# Designing a nanobody against a Streptomyces resolvase/invertase-type recombinase catalytic domain-containing protein

Target sequence: MVTDTPTAYGYIRVRAEVGDDELRLVESELGKYAEAHGLELVHILYEDGPGISPDRLVRRLLRDDVHHVIVPSLQQVTEHRLIGGLLEAAIEREAGAALHEASALSGPVSSL

Starting nanobody, numbered sequentially along the chain: EVQLVESGGGLVQAGGSLRLSCVASGITISDHAMAWYRQPPGNERDWVATIFGDQIIYADSVKGRFTVSRDNAKNTLYLQMNSLEPEDTATYYCWDFQTGIWGQGTLVTVSS

Predicted structure:
């Protein structure tokens, strides 16, 4: 189907201790965010290495002409606010895309 | 074509010091965000510090003990490690944010 809904990529950091159920919950949160914000989530890129690869994400966004990226949070993807800010700036500058945080309003430890 | 080569690791007693080097080729390190990571035996890589322009930011666990610097003429990034503890035992890696390229690592073992 051809749609005029803007498309989005998901981007999730997968750490070794994350179980399948936890990952599915995070994926669902990205989907809910996209639906709530008028975006079509077309792909989720997973970062399962020891660090992020901004060049890989940028190349995929450019290849697919995607201008929205949804992460669970910048803290989920990176260890530090500076690296998170660099990632957001690289996505904007290199791919012309906006970064969204799906879980920006999530409380810290209240849910188990 | 981009290469990062770490050196300077070794065996050191607790309380001791080491300086690690990361020699870069194929990039100019002063134009890049660069970082040190470490991988303790049997664990994932942990972020240690990032340098970008004049900003240097450290993980809480190393703050005050480790210092990052660079020598632009030698295209070399340094990690000065003081007051080493057994918990600092790890393979230390240099990382370039823009390319996502890692060095091969240099092992630091801190004995009690």
């Amino acid at each position: 189907m051809v749609t005029d809904t803007p498309t989005a990529y998901g981007y999730i950091r997968v750490r070794a201790e994350v179980g399948d159920d936890e990952l599915r919950l995070v994926e669902s949160e990205l989907g809910k965010y996209a639906e709530a914000h008028g975006l079509e989530l077309v792909h989720i890129l997973y970062e399962d290495g020891p660090g992020i690869s901004p060049d890989r994400l940028v190349r995929r966004l450019l290849r697919d002409d995607v201008h929205h990226v949804i992460v669970p949070s910048l803290q989920q993807v990176t260890e530090h606010r500076l690296i998170g800010g660099l990632l957001e700036a690289a996505i904007e500058r290199e791919a012309g895309a906006a970064l969204h945080e799906a879980s920006a309003l999530s409380g810290p430890v209240s849910s188990l | 074509e981009v290469q990062l080569v770490e050196s300077g690791g070794g065996l050191v007693q607790a309380g001791g010091s080491l300086r690690l080097s990361c020699v870069a080729s194929g990039i100019t390190i002063s134009d890049h965000a660069m970082a040190w990571y470490r991988q303790p035996p049997g664990n994932e890589r942990d972020w240690v510090a990032t340098i970008f322009g004049d900003q240097i930011i450290y993980a809480d666990s190393v703050k005050g003990r480790f210092t990052v610097s660079r020598d632009n003429a030698k295209n070399t990034l340094y990690l000065q490690m003081n007051s080493l503890e057994p918990e600092d035992t790890a393979t230390y890696y240099c990382w370039d944010f823009q390319t996502g390229i890692w060095g091969q690592g240099t092992l630091v073992t801190v004995s009690s």

All structures and binding effects described here are computed predictions, and none has been measured.

## Design 1: Ile57→Thr + Trp95→Tyr

Ile57→Thr + Trp95→Tyr is predicted to diminish binding relative to the starting nanobody. Originally, Ile57 in CDR2 rests against the target's His80 and Leu82, and Trp95 in CDR3 against target Ile52. Both replacements are smaller and more polar, and the variant cannot be placed reliably on the target. Either mutation could be responsible.

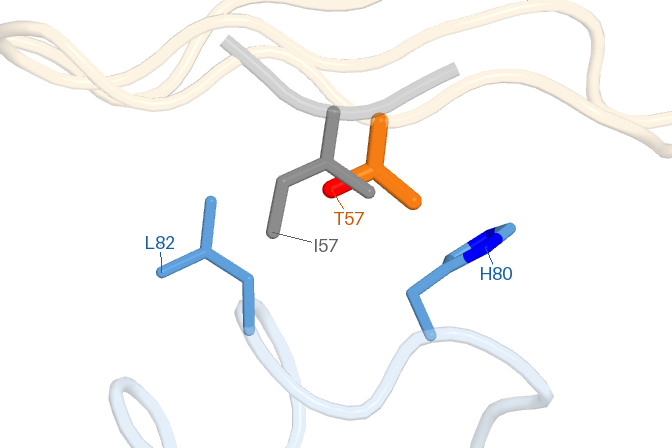
Ile57→Thr near target His80 and Leu82, with the old side chain in gray, the new one in orange and target residues in blue. Dashes in these pictures mark polar contacts in a single prediction; the text follows the consensus of the predictions, so the two can differ.

## Design 2: Thr99→Asn

With Thr99→Asn, the modelled interaction gets weaker. This CDR3 threonine only grazes target Asp55, yet with asparagine the binding position becomes uncertain. So light a contact does not explain the loss, and the starting nanobody remains the current lead.

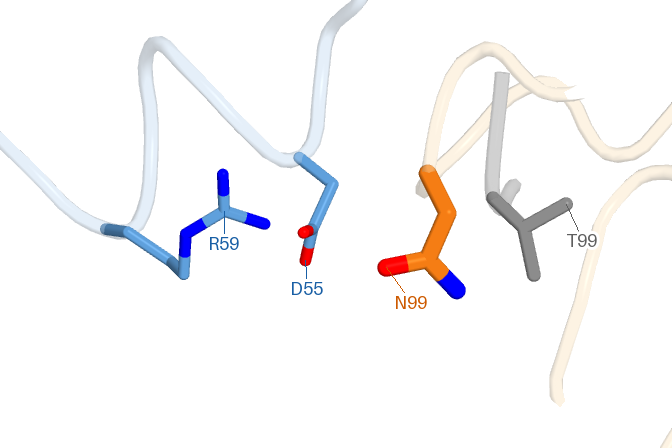
Thr99→Asn with target Asp55 and Arg59.

## Design 3: Ile57→Gly

Ile57→Gly is predicted to boost binding, and this design becomes the current lead. Removing the side chain leaves only faint contact with target His80 and Leu82. Since less contact does better, glycine may relieve crowding or allow a more suitable CDR2 backbone shape.

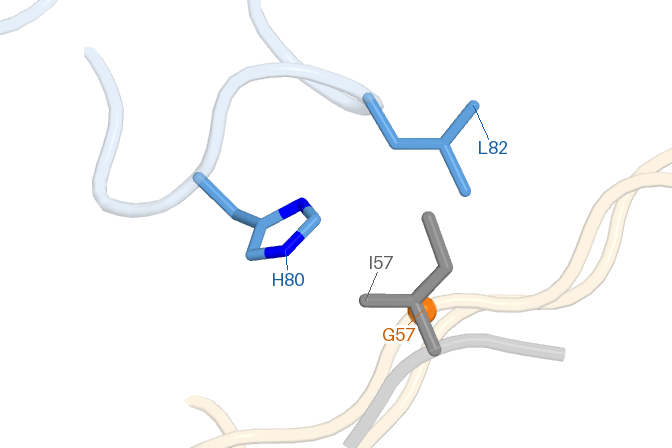
Ile57→Gly with target His80 and Leu82.

## Design 4: Phe97→Tyr

The modelled interaction gets weaker with Phe97→Tyr, which is set aside. In CDR3, Phe97 lies on a hydrophobic patch formed by target Pro54, Ile83, Leu86 and Leu87. The tyrosine variant has no dependable docking position, perhaps because its hydroxyl would be buried without a hydrogen-bond partner.

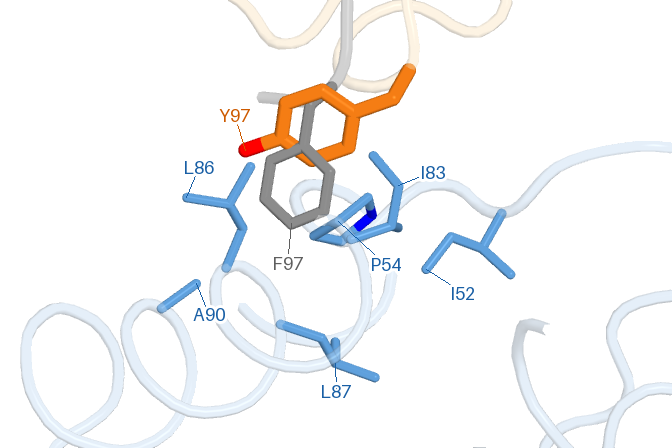
Phe97→Tyr among target Ile52, Pro54, Ile83, Leu86, Leu87 and Ala90.

## Design 5: Gln55→Arg

Gln55→Arg leaves predicted binding about the same, so glutamine stays. In CDR2 it leans on target Leu82, whereas arginine merely brushes Leu82 and Leu86, neither of which can pair with its charge. A new hydrogen bond from the nanobody's Thr99 backbone to target Ser53 brings no clear net gain.

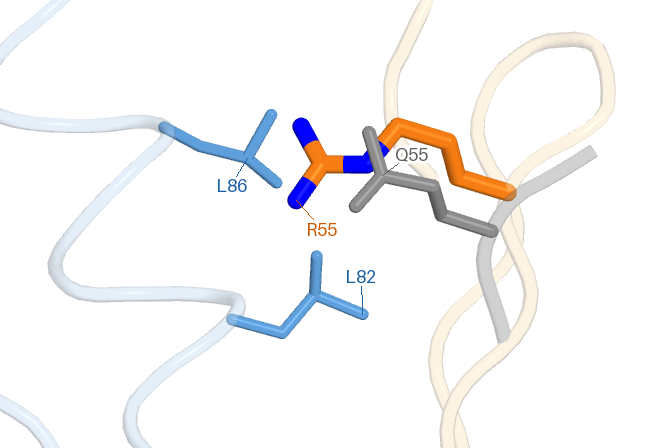
Gln55→Arg with target Leu82 and Leu86.

## Design 6: Phe52→Ser

After Phe52→Ser, the modelled interaction gets stronger, giving a new lead. Serine keeps this CDR2 position in contact with target Leu86, although the nanobody's framework Trp47 loses touch with target Glu79. No added contact explains the gain; the ring may simply be bulkier than the site needs.

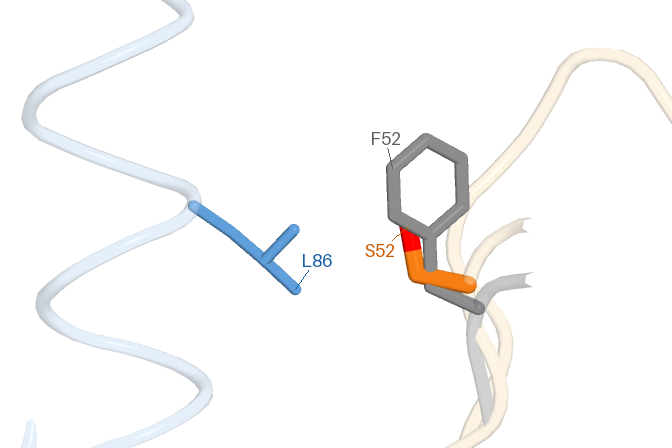
Phe52→Ser beside target Leu86.

## Design 7: Phe97→Ile + Gly100→Gln

Phe97→Ile + Gly100→Gln is predicted to diminish binding sharply, and both are dropped. One takes the aromatic ring off the target's hydrophobic patch. The other adds a side chain where CDR3 skims target Ile52 and Ser53. No reliable complex emerges, and lost packing cannot be separated from possible crowding.

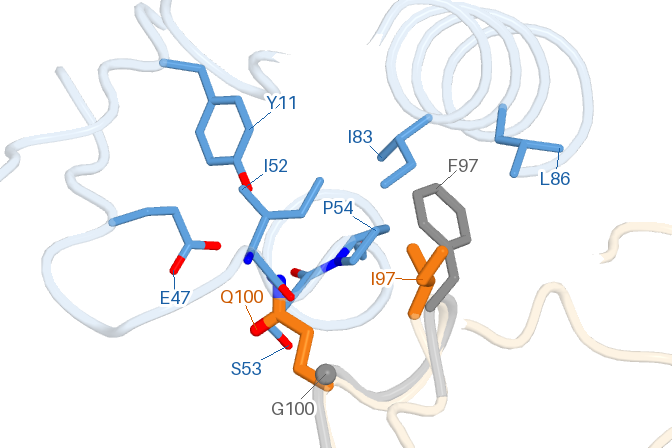
Phe97→Ile + Gly100→Gln laid onto the earlier design's pose, with target residues including Ile52, Ser53, Pro54, Ile83 and Leu86.

## Design 8: Ser52→Thr

Ser52→Thr makes the modelled interaction weaker, so serine is retained. Both residues touch target Leu86, and the contacts offer no explanation. Threonine adds a methyl group close to the backbone, so the result is consistent with a preference for a small side chain.

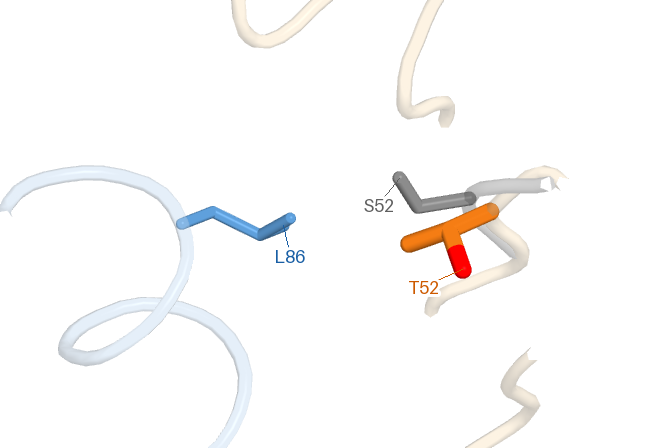
Ser52→Thr beside target Leu86.

## Design 9: Gln98→Asn

Shortening a CDR3 side chain with Gln98→Asn is predicted to diminish binding. Both versions form a backbone-to-backbone hydrogen bond with target Asp55, so the loss has no evident cause at the interface. The current lead keeps glutamine.

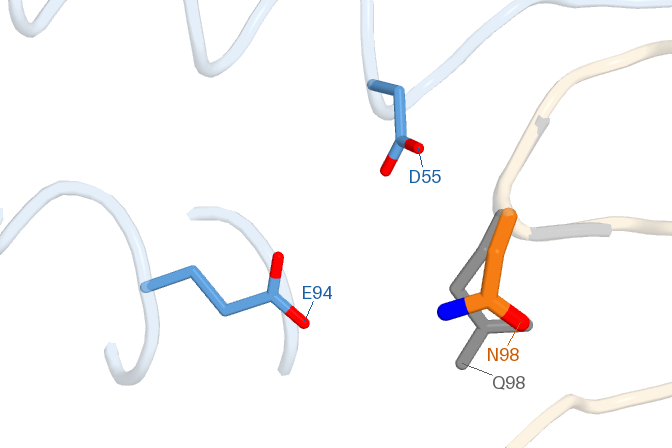
Gln98→Asn with target Asp55 and Glu94.

## Design 10: Gly57→Leu

With Gly57→Leu, the modelled interaction gets much weaker, and glycine stays. It makes only glancing contact with target Leu82, while the leucine variant finds no convincing position. Pairing two leucines might look attractive, but the need for space or backbone freedom seems to outweigh hydrophobic contact here.

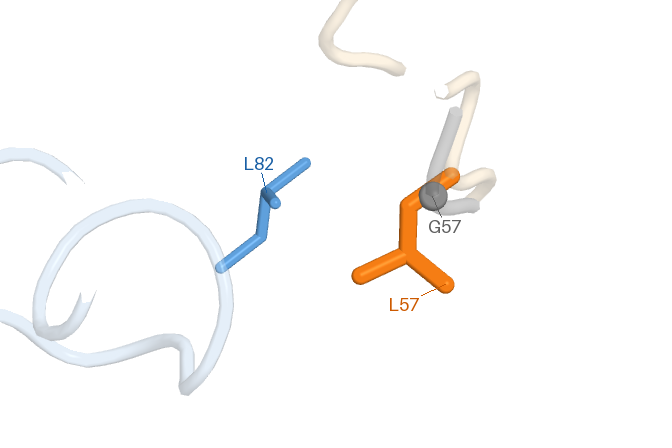
Gly57→Leu beside target Leu82.

## Design 11: Gly100→Glu

Gly100→Glu is predicted to diminish binding greatly and is discarded. Glycine passes lightly over target Ile52 and Ser53, and with glutamate the arrangement of the complex is unresolved. Neutral glutamine also appeared here in a losing design, so size or loop geometry may matter more than charge.

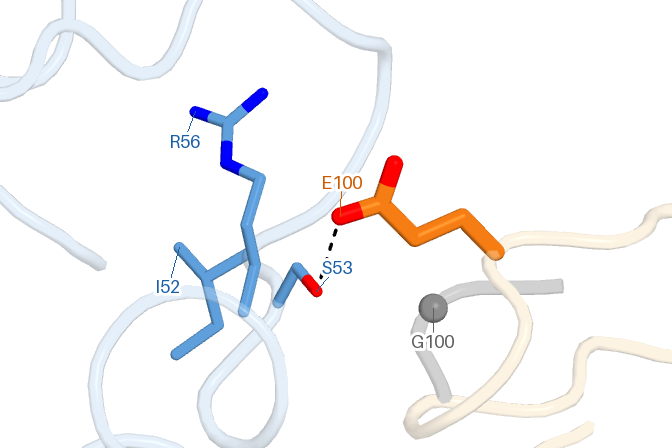
Gly100→Glu with target Ile52, Ser53 and Arg56.

## Design 12: Thr50→Ser + Ser52→Thr

The modelled interaction gets far weaker with Thr50→Ser + Ser52→Thr, and neither is kept. In the current lead, these CDR2 residues meet target Leu82 and Leu86 respectively; the variant cannot be docked with certainty. Thr52 is already unfavorable alone, and removing a methyl group at position 50 may compound the loss.

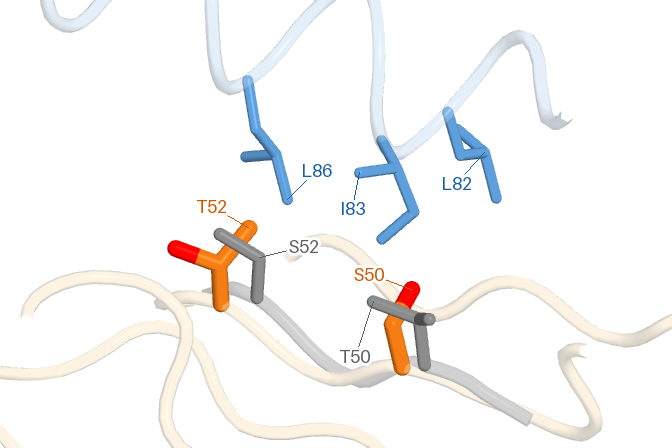
Thr50→Ser + Ser52→Thr with target Leu82, Ile83 and Leu86.

## Design 13: Thr50→Ile

Predicted binding is essentially unchanged by Thr50→Ile, so threonine remains. The more hydrophobic isoleucine reaches target Ile83 as well as Leu82, and the nanobody's Trp47 regains target Glu79. However, its Gln98 loses the backbone bond to target Asp55, and these effects may cancel.

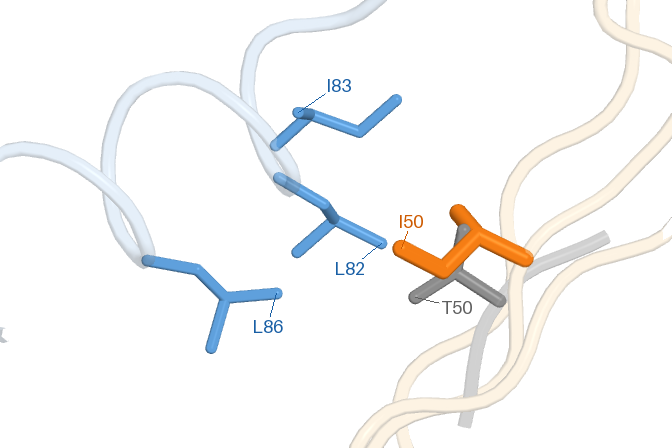
Thr50→Ile with target Leu82, Ile83 and Leu86.

## Design 14: Tyr58→Leu + Phe97→Trp

Tyr58→Leu + Phe97→Trp is predicted to boost binding, and the pair enters the current lead. In CDR2, Tyr58 has no persistent target contact, and leucine just reaches target His80. Trp97 keeps target Pro54, Leu86 and Leu87, trades Ile83 for Ala90, and hydrogen-bonds to the backbone of target Ile52. Its own backbone bonds to target Ser53.

Elsewhere in the nanobody, framework Tyr37 now meets target Gly51 and hydrogen-bonds to Glu79, which Trp47 also contacts. The nanobody's Ala33, Thr50 and Gln98 let go of target Leu86, Leu82 and Asp55 respectively. Tryptophan's broad ring and NH donor plausibly suit a hydrophobic patch bordered by backbone, but neither mutation is tested alone.

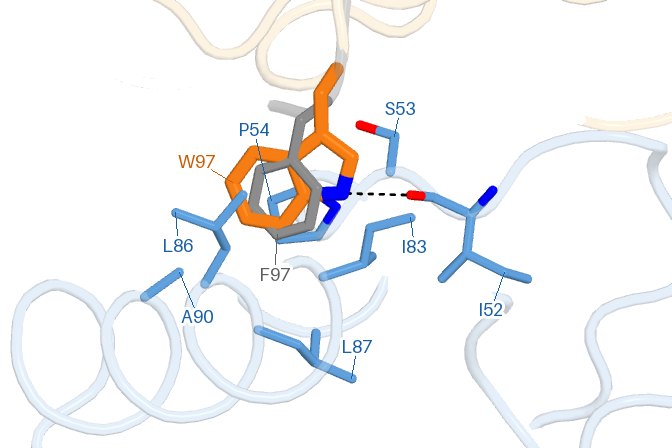
Phe97→Trp among target Ile52, Ser53, Pro54, Ile83, Leu86, Leu87 and Ala90.

## Design 15: Gly57→Thr

Gly57→Thr makes the modelled interaction much weaker and is not adopted. Glycine sits lightly against target His80 and Leu82, whereas threonine leaves the docking uncertain. Glycine has now outperformed isoleucine, leucine and threonine, suggesting that both polar and nonpolar side chains get in the way.

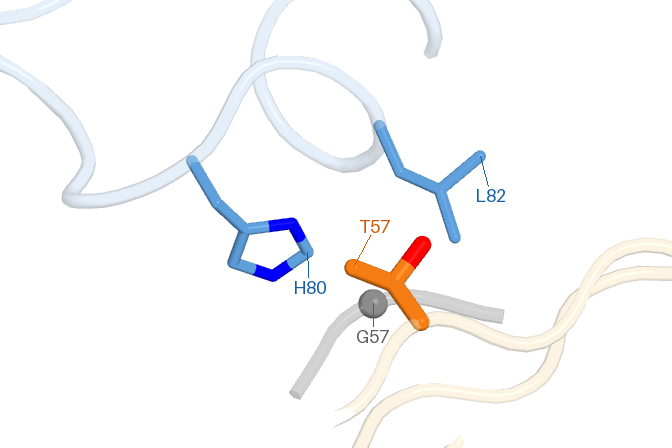
Gly57→Thr with target His80 and Leu82.

## Design 16: Leu58→Gln + Trp95→Tyr

With Leu58→Gln + Trp95→Tyr, the modelled interaction gets stronger, and both are carried forward. Gln58, like leucine, only grazes target His80. Tyr95 keeps tryptophan's contacts with target Gly51 and Ile52, gives up Ser53, and hydrogen-bonds to the Ile52 backbone, a bond that the nanobody's Trp97 loses.

Trp97 now reaches target Ile83, the nanobody's Gly100 backbone bonds to target Ser53, and its framework Trp102 gains target Gly51. The smaller ring may let CDR3 settle more closely, though the two mutations cannot be credited separately. Tyr95 also appears in design 1, showing that a mutation from a losing pair can succeed in another setting.

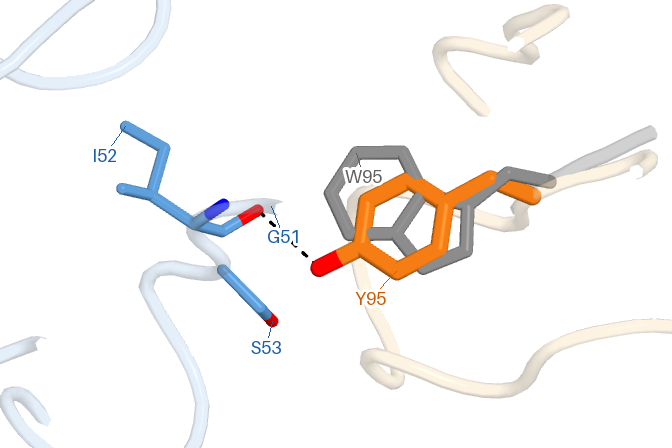
Trp95→Tyr with target Gly51, Ile52 and Ser53.

## Design 17: Ser52→Leu + Trp97→Phe

Ser52→Leu + Trp97→Phe is predicted to diminish binding steeply, so the current lead stands. Leucine adds bulk beside target Leu86, while phenylalanine shrinks the ring spanning target Pro54, Ile83, Leu86, Leu87 and Ala90. No trustworthy complex results. Each reverses the direction of an earlier gain, and either may contribute.

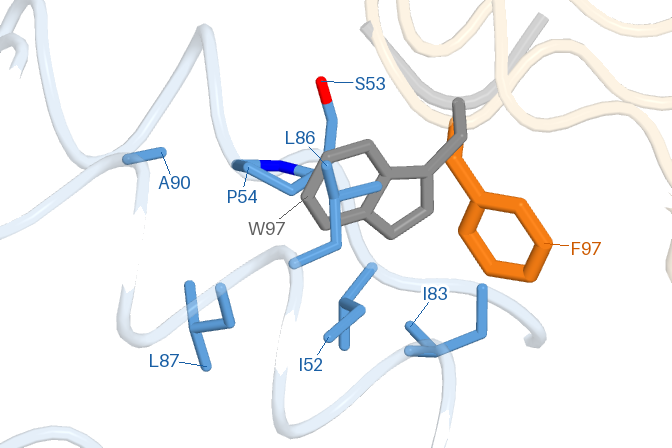
Trp97→Phe among target Ile52, Ser53, Pro54, Ile83, Leu86, Leu87 and Ala90.

## The resulting nanobody

Design 16 is the best overall, carrying Phe52→Ser + Ile57→Gly + Tyr58→Gln + Trp95→Tyr + Phe97→Trp. Its interface is modelled with confidence, and its predicted binding is far stronger than at the start.

Final sequence: EVQLVESGGGLVQAGGSLRLSCVASGITISDHAMAWYRQPPGNERDWVATISGDQIGQADSVKGRFTVSRDNAKNTLYLQMNSLEPEDTATYYCYDWQTGIWGQGTLVTVSS

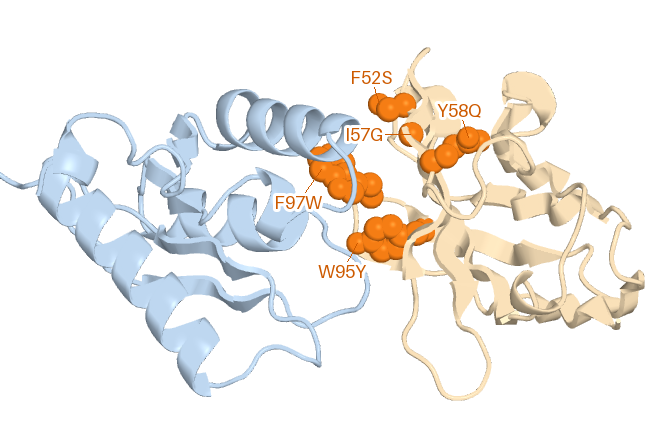
The whole final complex, with the target in pale blue, the nanobody in pale orange and side chains that differ from the start as orange spheres.

## What this target wants from a binder

The predictions favor a large aromatic residue at nanobody position 97, tryptophan in the best design, covering target Pro54, Ile83, Leu86, Leu87 and Ala90. The neighboring target loop takes hydrogen bonds: from Tyr95 to the Ile52 backbone, and from the backbones of nanobody residues 97, 98 and 100 to Ser53.

The framework also carries the interface. Its Tyr37 bonds to target Glu79, Trp47 lies against target Glu79, His80 and Ile83, and Arg45 and Trp102 meet target Pro50. These positions are never varied, so their ideal side chains are unknown.

In CDR2, facing the target's Leu82–Leu86 helix, the predictions favor little bulk at two positions: serine at 52 and glycine at 57. Position 50 tolerates threonine or isoleucine, and 55 glutamine or arginine. They argue against enlarging Ser52, replacing Gly57 or Gly100, putting tyrosine at 97, or putting asparagine at 98 or 99.